# Side-chain swaps in an antibody Fv against a Paenibacillus protein

The target is a helix-turn-helix domain-containing protein from Paenibacillus.

Target sequence: MDIDNMDVKEYRKLVGIRIEELRMKYGLQKNEVAAKLGVVPGNIYNYEVGKASPPPQILVQMAELFHTTVDYLTLKTDDPSPRGETDDIDVEQLVNKVWKYKGVELTEEEKMKVYNLLKNGLDLIK

Starting Fv, with heavy (HC) and light (LC) chains each numbered sequentially: VH: QVQLVQSGAEVKKPGASVKVSCRASGYAFRLFAMSWVRQAPGQGLEWMGWILPRLGTTDYSQKLQGRVTMTTDTSTNTVYMELRTLQSDDTAVYYCARGVLLEDPRQTSLNLSVWGQGTTVTVSS VL: DVVMTQSPLSLPVTLGQPASISCRSSQSLVDSDGDNLLNWFQQGPGQSPRRLIYKASNRSSGVPDRFSGSGSGTDFTLKISRVEAEDVGVYYCMQSIQSRVTFGGGTKVEIK

Here is the predicted structure of the unmutated complex.
């Protein structure tokens, strides 16, 4: 994200837009979100219009409530996908995916070399 | 890295239309407004209008209202500017520029932080 | 619409010397939070504009510290502390207090 060209007021506004869109996706009123997060409805309004930033604890609760990630809420990604689907890696299933390094696709031979090194290292620590 | 890449130069006759594209990458396309600014040869910068992809809303300069249409294609992160009924004084370099639209009950503001490379449009008989 | 007036229109400068460009607006550029929504752009020969300054005094990323902005309300100044050869080009101020942004007429900086 090109955050260096964005002041804090602009950043807060865009974060607020994501919060509002997520709330509306689930059909929730501001007072309902406030109740679930343990804050007053005025706080939800301020977050959505960009007058205040949600504290870290509220961001975590929002991510859980809206089935998304703190990274999405804070503009670090455009993918709203919940954590869990991309956070837990089953190493044995990685072999079925295409691998890239610095934007270049690895050959199947290169991939298997790296995979075997990874697997051997994991076996040593267990 | 934020990039705005515009379509190539155009030569048109008076009365024709031109449609210039601006393809965005490296940022959350839907959240930022895209403005178009033109510059006639040897002249200054003239704002033409903006579009906000998230809402599909637009605002055009009074001078160009009725002749300009801005649209988006969110599947390709592209903004289009169409200018109709071209005349010779529409000859200019056309730039797209990204900004954040701040809407407040008391005022609406916009800045222009990142610019495309420009598209030369020449209108001649 | 907000009218933006720049002076001078042409500014020949000696390398290594300071330069100063003035911009005036027909109405206050102060927003409801007290920020001055005035921007400065640099356009080198044959190039796209590049934002130098936003909110009157904040340098954009990658802009050398020899560029500084100041002013408030309706009167604003861009200063280059020591002009370098690469600073040649046209400089524009722009108000961003309205979504219908407007530019000053430009100031051409050239080495004499």
């Amino acid at each position: 994200m090109d955050i260096d060209n964005m002041d804090v007021k602009e950043y807060r506004k865009l974060v607020g837009i994501r919060i509002e869109e997520l709330r509306m996706k689930y059909g929730l009123q501001k007072n309902e979100v406030a109740a679930k997060l343990g804050v007053v409805p005025g706080n939800i309004y301020n977050y959505e219009v960009g007058k205040a930033s949600p504290p870290p604890q509220i961001l975590v609760q929002m991510a859980e409530l809206f089935h998304t990630t703190v990274d999405y809420l804070t503009l670090k990604t455009d993918d709203p996908s919940p954590r869990g689907e991309t956070d837990d890696i089953d190493v044995e299933q990685l072999v079925n995916k295409v691998w890239k390094y610095k934007g270049v696709e690895l050959t199947e031979e290169e991939k298997m070399k790296v995979y075997n090194l990874l697997k051997n290292g994991l076996d040593l620590i267990k | 890295q934020v990039q705005l890449v515009q379509s190539g130069a155009e030569v048109k006759k008076p009365g024709a239309s031109v449609k210039v594209s601006c393809r965005a990458s490296g940022y959350a396309f839907r959240l930022f407004a895209m403005s178009w600014v033109r510059q006639a040869p040897g002249q200054g910068l003239e704002w033409m209008g903006w579009i906000l992809p998230r809402l599909g809303t637009t605002d055009y300069s009074q001078k160009l209202q009725g002749r300009v249409t801005m649209t988006t294609d969110t599947s390709t992160n592209t903004v289009y500017m169409e200018l109709r009924t071209l005349q010779s004084d529409d000859t200019a370099v056309y730039y797209c520029a990204r900004g954040v639209l701040l809407e407040d009950p008391r005022q609406t503001s916009l800045n222009l932080s990142v610019w495309g490379q420009g598209t030369t449009v020449t209108v001649s008989s | 619409d907000v009218v933006m007036t720049q002076s001078p229109l042409s500014l020949p400068v000696t390398l290594g010397q300071p330069a100063s460009i003035s911009c005036r607006s027909s109405q206050s550029l102060v927003d409801s939070d007290g920020d001055n929504l005035l921007n400065w752009f640099q356009q080198g020969p044959g190039q796209s504009p590049r934002r130098l300054i936003y909110k009157a005094s904040n340098r954009s990323s990658g802009v050398p510290d020899r560029f500084s902005g100041s002013g408030s309300g309706t009167d604003f100044t861009l200063k280059i502390s020591r002009v370098e050869a690469e600073d040649v080009g046209v400089y524009y101020c722009m108000q961003s207090i309205q979504s219908r942004v407007t530019f000053g007429g430009g100031t051409k900086v050239e080495i004499k």

Every structure here, and every gain, loss or tie, is computed rather than measured.

## 1. LC S60R and LC S61W

Swapping in LC S60R and LC S61W together leaves the variant about level with the parent, the best design so far. In CDR-L2, S60 has no lasting contact and S61 only grazes target D4 and N5. The new arginine lies against target N5 and hydrogen-bonds to it, while the tryptophan adds a backbone hydrogen bond to the same residue. These bonds may do little more than replace bonds to water. Neither swap is kept.

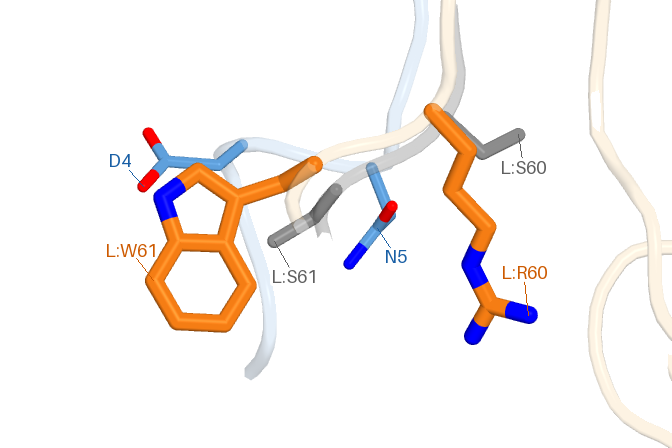
LC S60R and LC S61W near target D4 and N5, with old side chains gray, new ones orange and target residues blue. Only one of the repeated predictions is pictured each time, with dashes for its possible hydrogen bonds; the discussion ignores those that don't recur across predictions.

## 2. HC F32I

HC F32I underperforms in silico and is dropped. The CDR-H1 phenylalanine rests against both target M6 and L14, whereas isoleucine reaches only L14. HC L31 picks up target R18, but HC V100 loses target L14, and LC D31 loses its salt bridge to target K9. Being hydrophobic is apparently not enough: this patch seems to need the ring's reach.

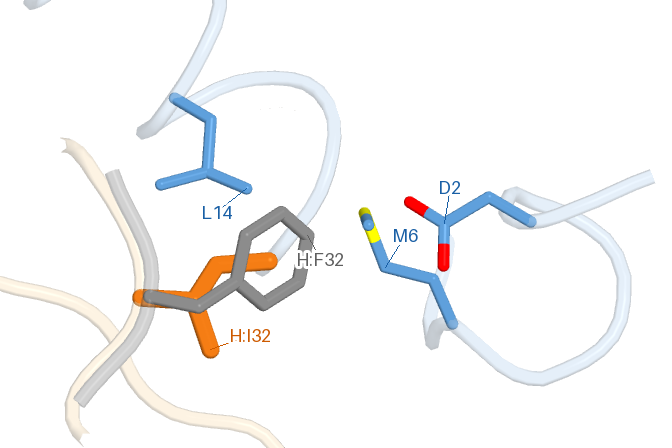
HC F32I with target D2, M6 and L14.

## 3. HC F32Q

With HC F32Q, the Fv is far less likely to bind, by the model. Glutamine also keeps target L14 and gives up M6, and HC L102 comes away from target E10. Putting a polar amide against a hydrophobic patch plausibly explains why this costs more than isoleucine does. The phenylalanine stays.

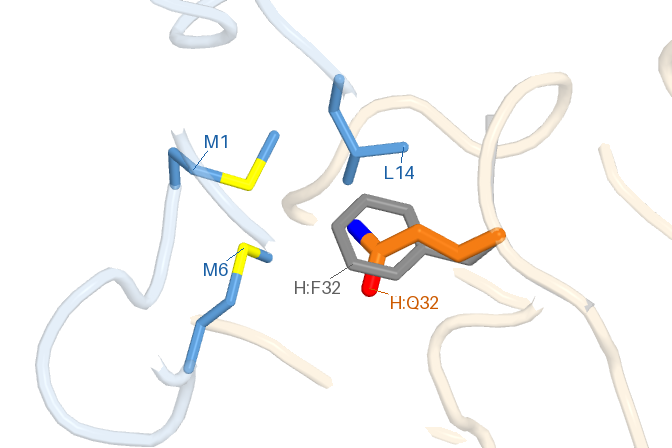
HC F32Q with target M1, M6 and L14.

## 4. HC T108R

HC T108R makes no appreciable difference to the prediction. Neither threonine nor arginine holds a contact with the target from this CDR-H3 position, so the added charge has no evident partner. The parent is unchanged.

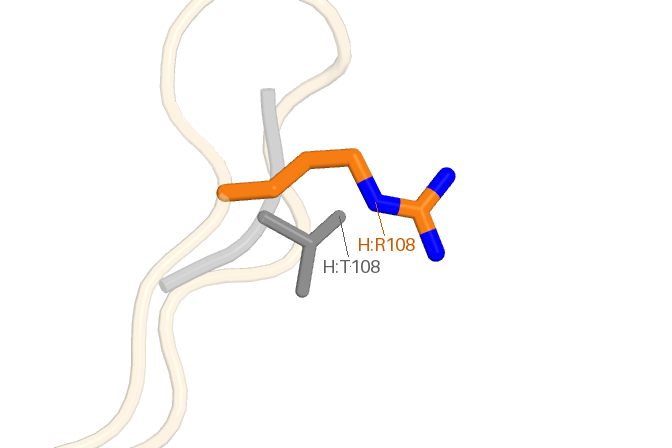
HC T108R, with no target residue near enough to draw.

## 5. HC V100Y and LC D33W

The pair HC V100Y and LC D33W underperforms badly in silico and is discarded. In the parent, V100 in CDR-H3 sits against target E10 and L14, and D33 in CDR-L1 forms a salt bridge with target K9. The variant cannot be placed reliably on the target, so its contacts are unknown. Tyrosine may crowd the helix, and tryptophan removes a complementary charge, but their effects cannot be separated.

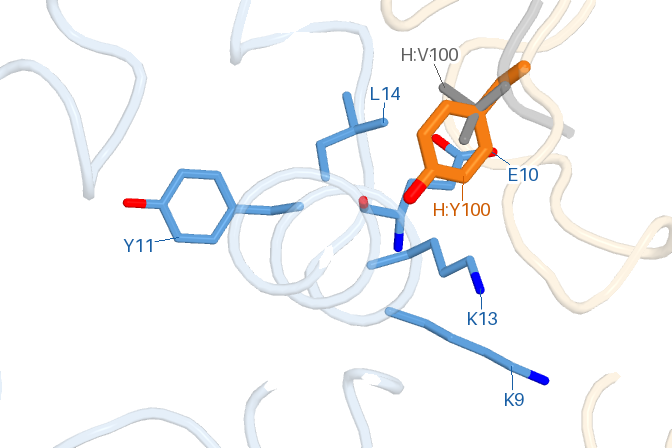
HC V100Y laid onto the parent's pose, with target K9, E10, Y11, K13 and L14.

## 6. LC S61G

The LC S61G variant is about as likely to bind as the parent, by the model, and is not kept. Serine brushes target D4 and N5, while glycine brushes only D4. Together with variant 1, this suggests that little depends on the side chain here.

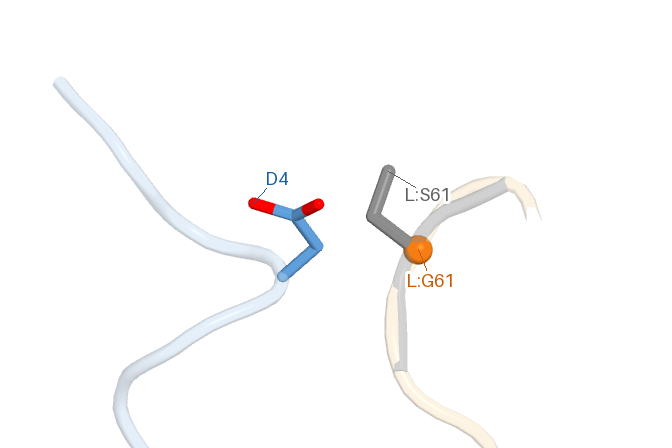
LC S61G beside target D4.

## 7. HC N111T

HC N111T outperforms the parent in silico and is carried forward. Asparagine at this CDR-H3 position hydrogen-bonds to target E10; threonine keeps such a bond and also nestles against that residue. Elsewhere, HC V100 gains contact with target K13, HC E103 forms a salt bridge to the same lysine, and LC D35 meets target K9. The compact, branched side chain may help seat the loop along the helix.

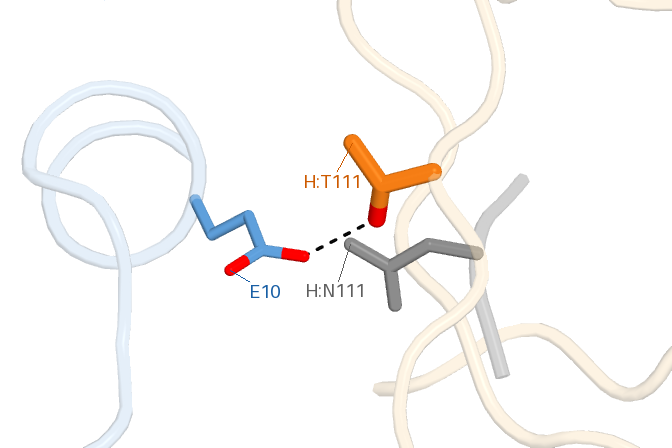
HC N111T beside target E10.

## 8. HC T108R

On the parent carrying HC T111, HC T108R makes binding less likely, by the model. Neither side chain at HC 108 engages the target, but the pose shifts. HC V100 and E103 both lose target K13, and HC L31 loses target I17. The cost therefore looks indirect, and a swap that is neutral in one background can hurt in another. It is rejected.

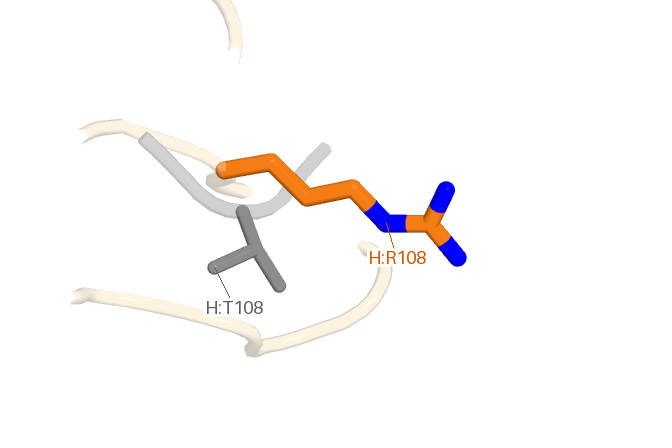
HC T108R with the parent overlaid on the variant's pose and no target residue in drawing range.

## 9. HC A28S and LC S61R

Combining HC A28S with LC S61R produces a tie in silico. In CDR-H1, A28 only skims target R18 and D78, while serine hydrogen-bonds to D78 and touches target M1. The LC arginine turns a glancing contact with target N5 into a closer one and forms a salt bridge with target D4. HC D104 and LC S32 also gain polar contacts with target K51. The added contacts do not explain the flat result, and the parent stands.

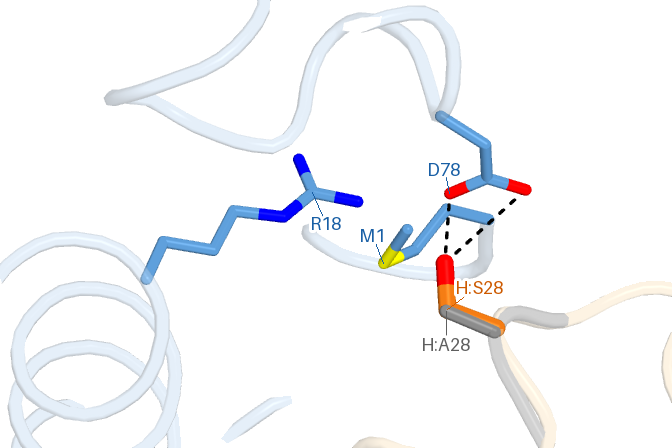
HC A28S with target M1, R18 and D78.

## 10. HC Y27L

HC Y27L is more likely to bind, by the model, and becomes the parent. The CDR-H1 tyrosine has no stable contact, but leucine lies along the target loop at K76, T77 and D78. HC A28 gains a backbone hydrogen bond to target D78, and LC D33 presses against target K9, although HC L31 loses target I17 and LC D35 loses K9. The smaller side chain probably lets CDR-H1 settle against this loop.

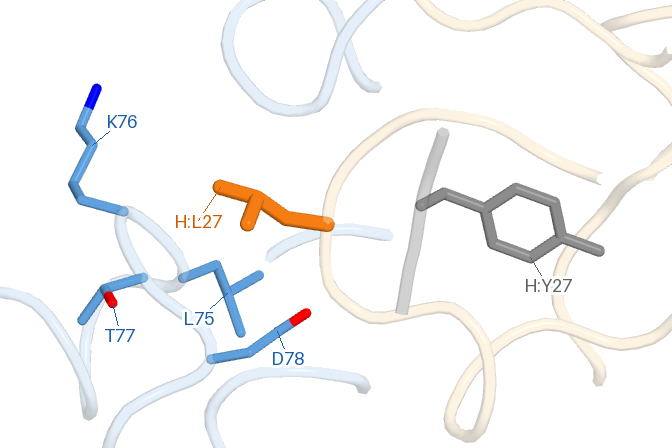
HC Y27L with target L75, K76, T77 and D78.

## 11. LC S99A

The prediction hardly moves with LC S99A. Neither serine nor alanine at this CDR-L3 position engages the target, so the hydroxyl seems dispensable. HC L31 regains target I17 without evident benefit, and the swap is left out.

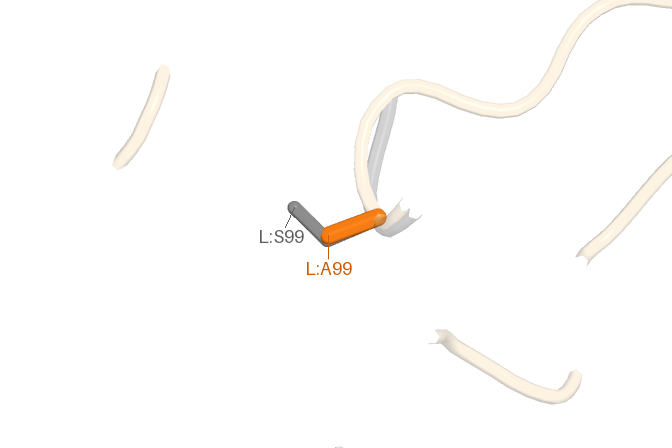
LC S99A, with no target residue close enough to show.

## 12. HC L31W and LC D31P

Together, HC L31W and LC D31P leave the Fv much less likely to bind, by the model. The parent's HC L31 leans on target L14 and R18, and its LC D31 pairs with target K9. No trustworthy pose emerges for the variant. Tryptophan could be too bulky for the helix face, while proline removes a charge and may distort CDR-L1. Either or both could be responsible, and neither is kept.

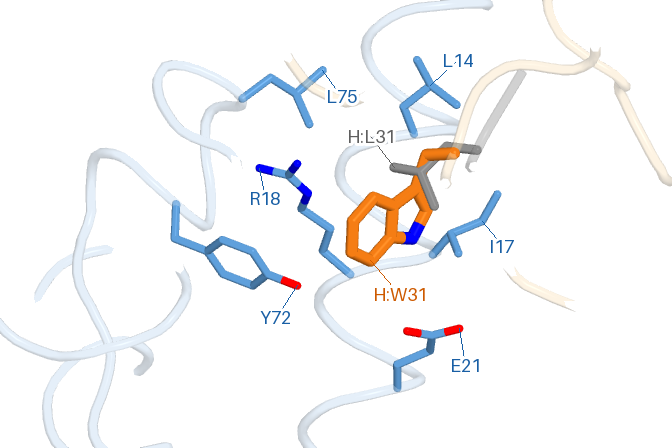
HC L31W with target L14, I17, R18, E21, Y72 and L75.

## 13. HC M34W and HC T111N

HC M34W, combined with the reversion HC T111N, outperforms the parent in silico, and both swaps go forward. Neither methionine nor tryptophan at HC 34, in CDR-H1, makes a steady contact. The restored asparagine only grazes target E10, giving up threonine's hydrogen bond and close fit. HC L102 gains target E10, but HC L31 loses target R18 and HC E103 loses its bridge to target K13.

These contacts do not explain the gain. Position 34 usually faces into the HC domain, so tryptophan might brace the loops from beneath, but no variant tests it alone.

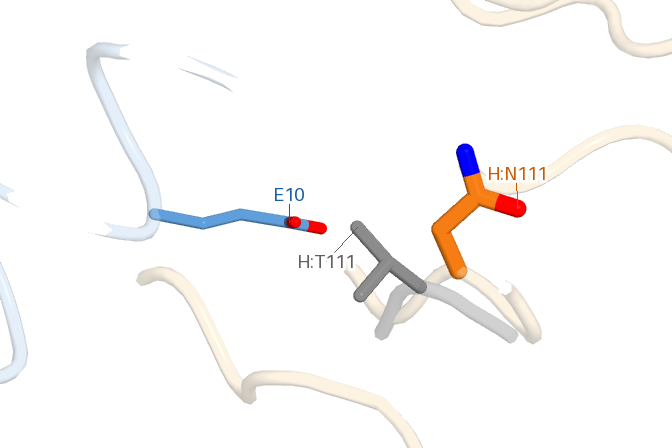
HC T111N beside target E10.

## 14. LC D31E

LC D31E performs on a par with the parent in silico and is not adopted. Aspartate and glutamate both form the salt bridge from CDR-L1 to target K9, whose flexible side chain presumably accommodates either length.

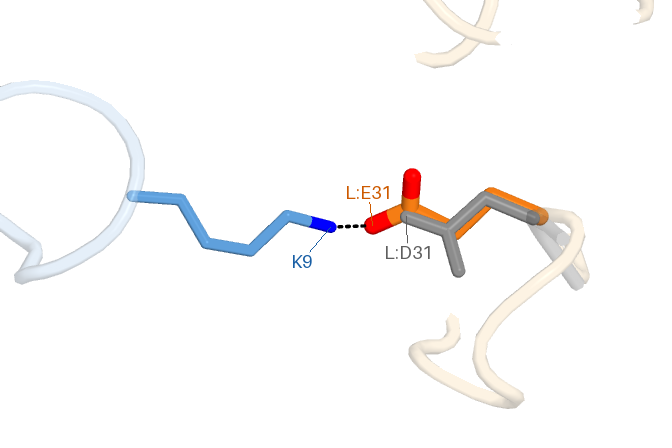
LC D31E beside target K9.

## The resulting design and what the target wants

The best design is variant 13, which is far more likely to bind than the starting Fv, by the model. With HC 111 back to asparagine, it differs from the start only by HC Y27L and HC M34W.

Final sequence: VH: QVQLVQSGAEVKKPGASVKVSCRASGLAFRLFAWSWVRQAPGQGLEWMGWILPRLGTTDYSQKLQGRVTMTTDTSTNTVYMELRTLQSDDTAVYYCARGVLLEDPRQTSLNLSVWGQGTTVTVSS VL: DVVMTQSPLSLPVTLGQPASISCRSSQSLVDSDGDNLLNWFQQGPGQSPRRLIYKASNRSSGVPDRFSGSGSGTDFTLKISRVEAEDVGVYYCMQSIQSRVTFGGGTKVEIK

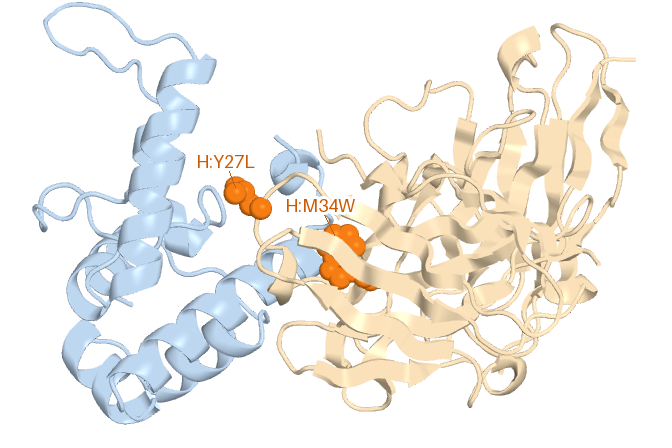
The final complex, with the target pale blue, the binder pale orange and side chains that differ from the start as orange spheres.

The predictions favor a hydrophobic center against the target helix, with HC L31, F32, V100 and L102 covering target K9, E10, K13, L14 and nearby M6. The clearest preference is for phenylalanine at HC 32, where isoleucine and especially glutamine fall short. They also favor leucine over tyrosine at HC 27, facing the target's K76–D78 loop. Tryptophan at HC 34 is supported only alongside HC N111.

Complementary charges surround that center in the modelled complex. LC D31, D33 and D35 gather around target K9, with glutamate serving about equally at LC 31. HC R30, HC R98 and LC K55 pair with target E21, D2 and D7, respectively, though no variant tests them.

The predictions disfavor putting a large aromatic at HC 31 or 100 while also removing an acid that faces target K9. They give little reward for extra contacts around target D4 and N5, and they caution against arginine at HC 108, whose effect depends on the parent.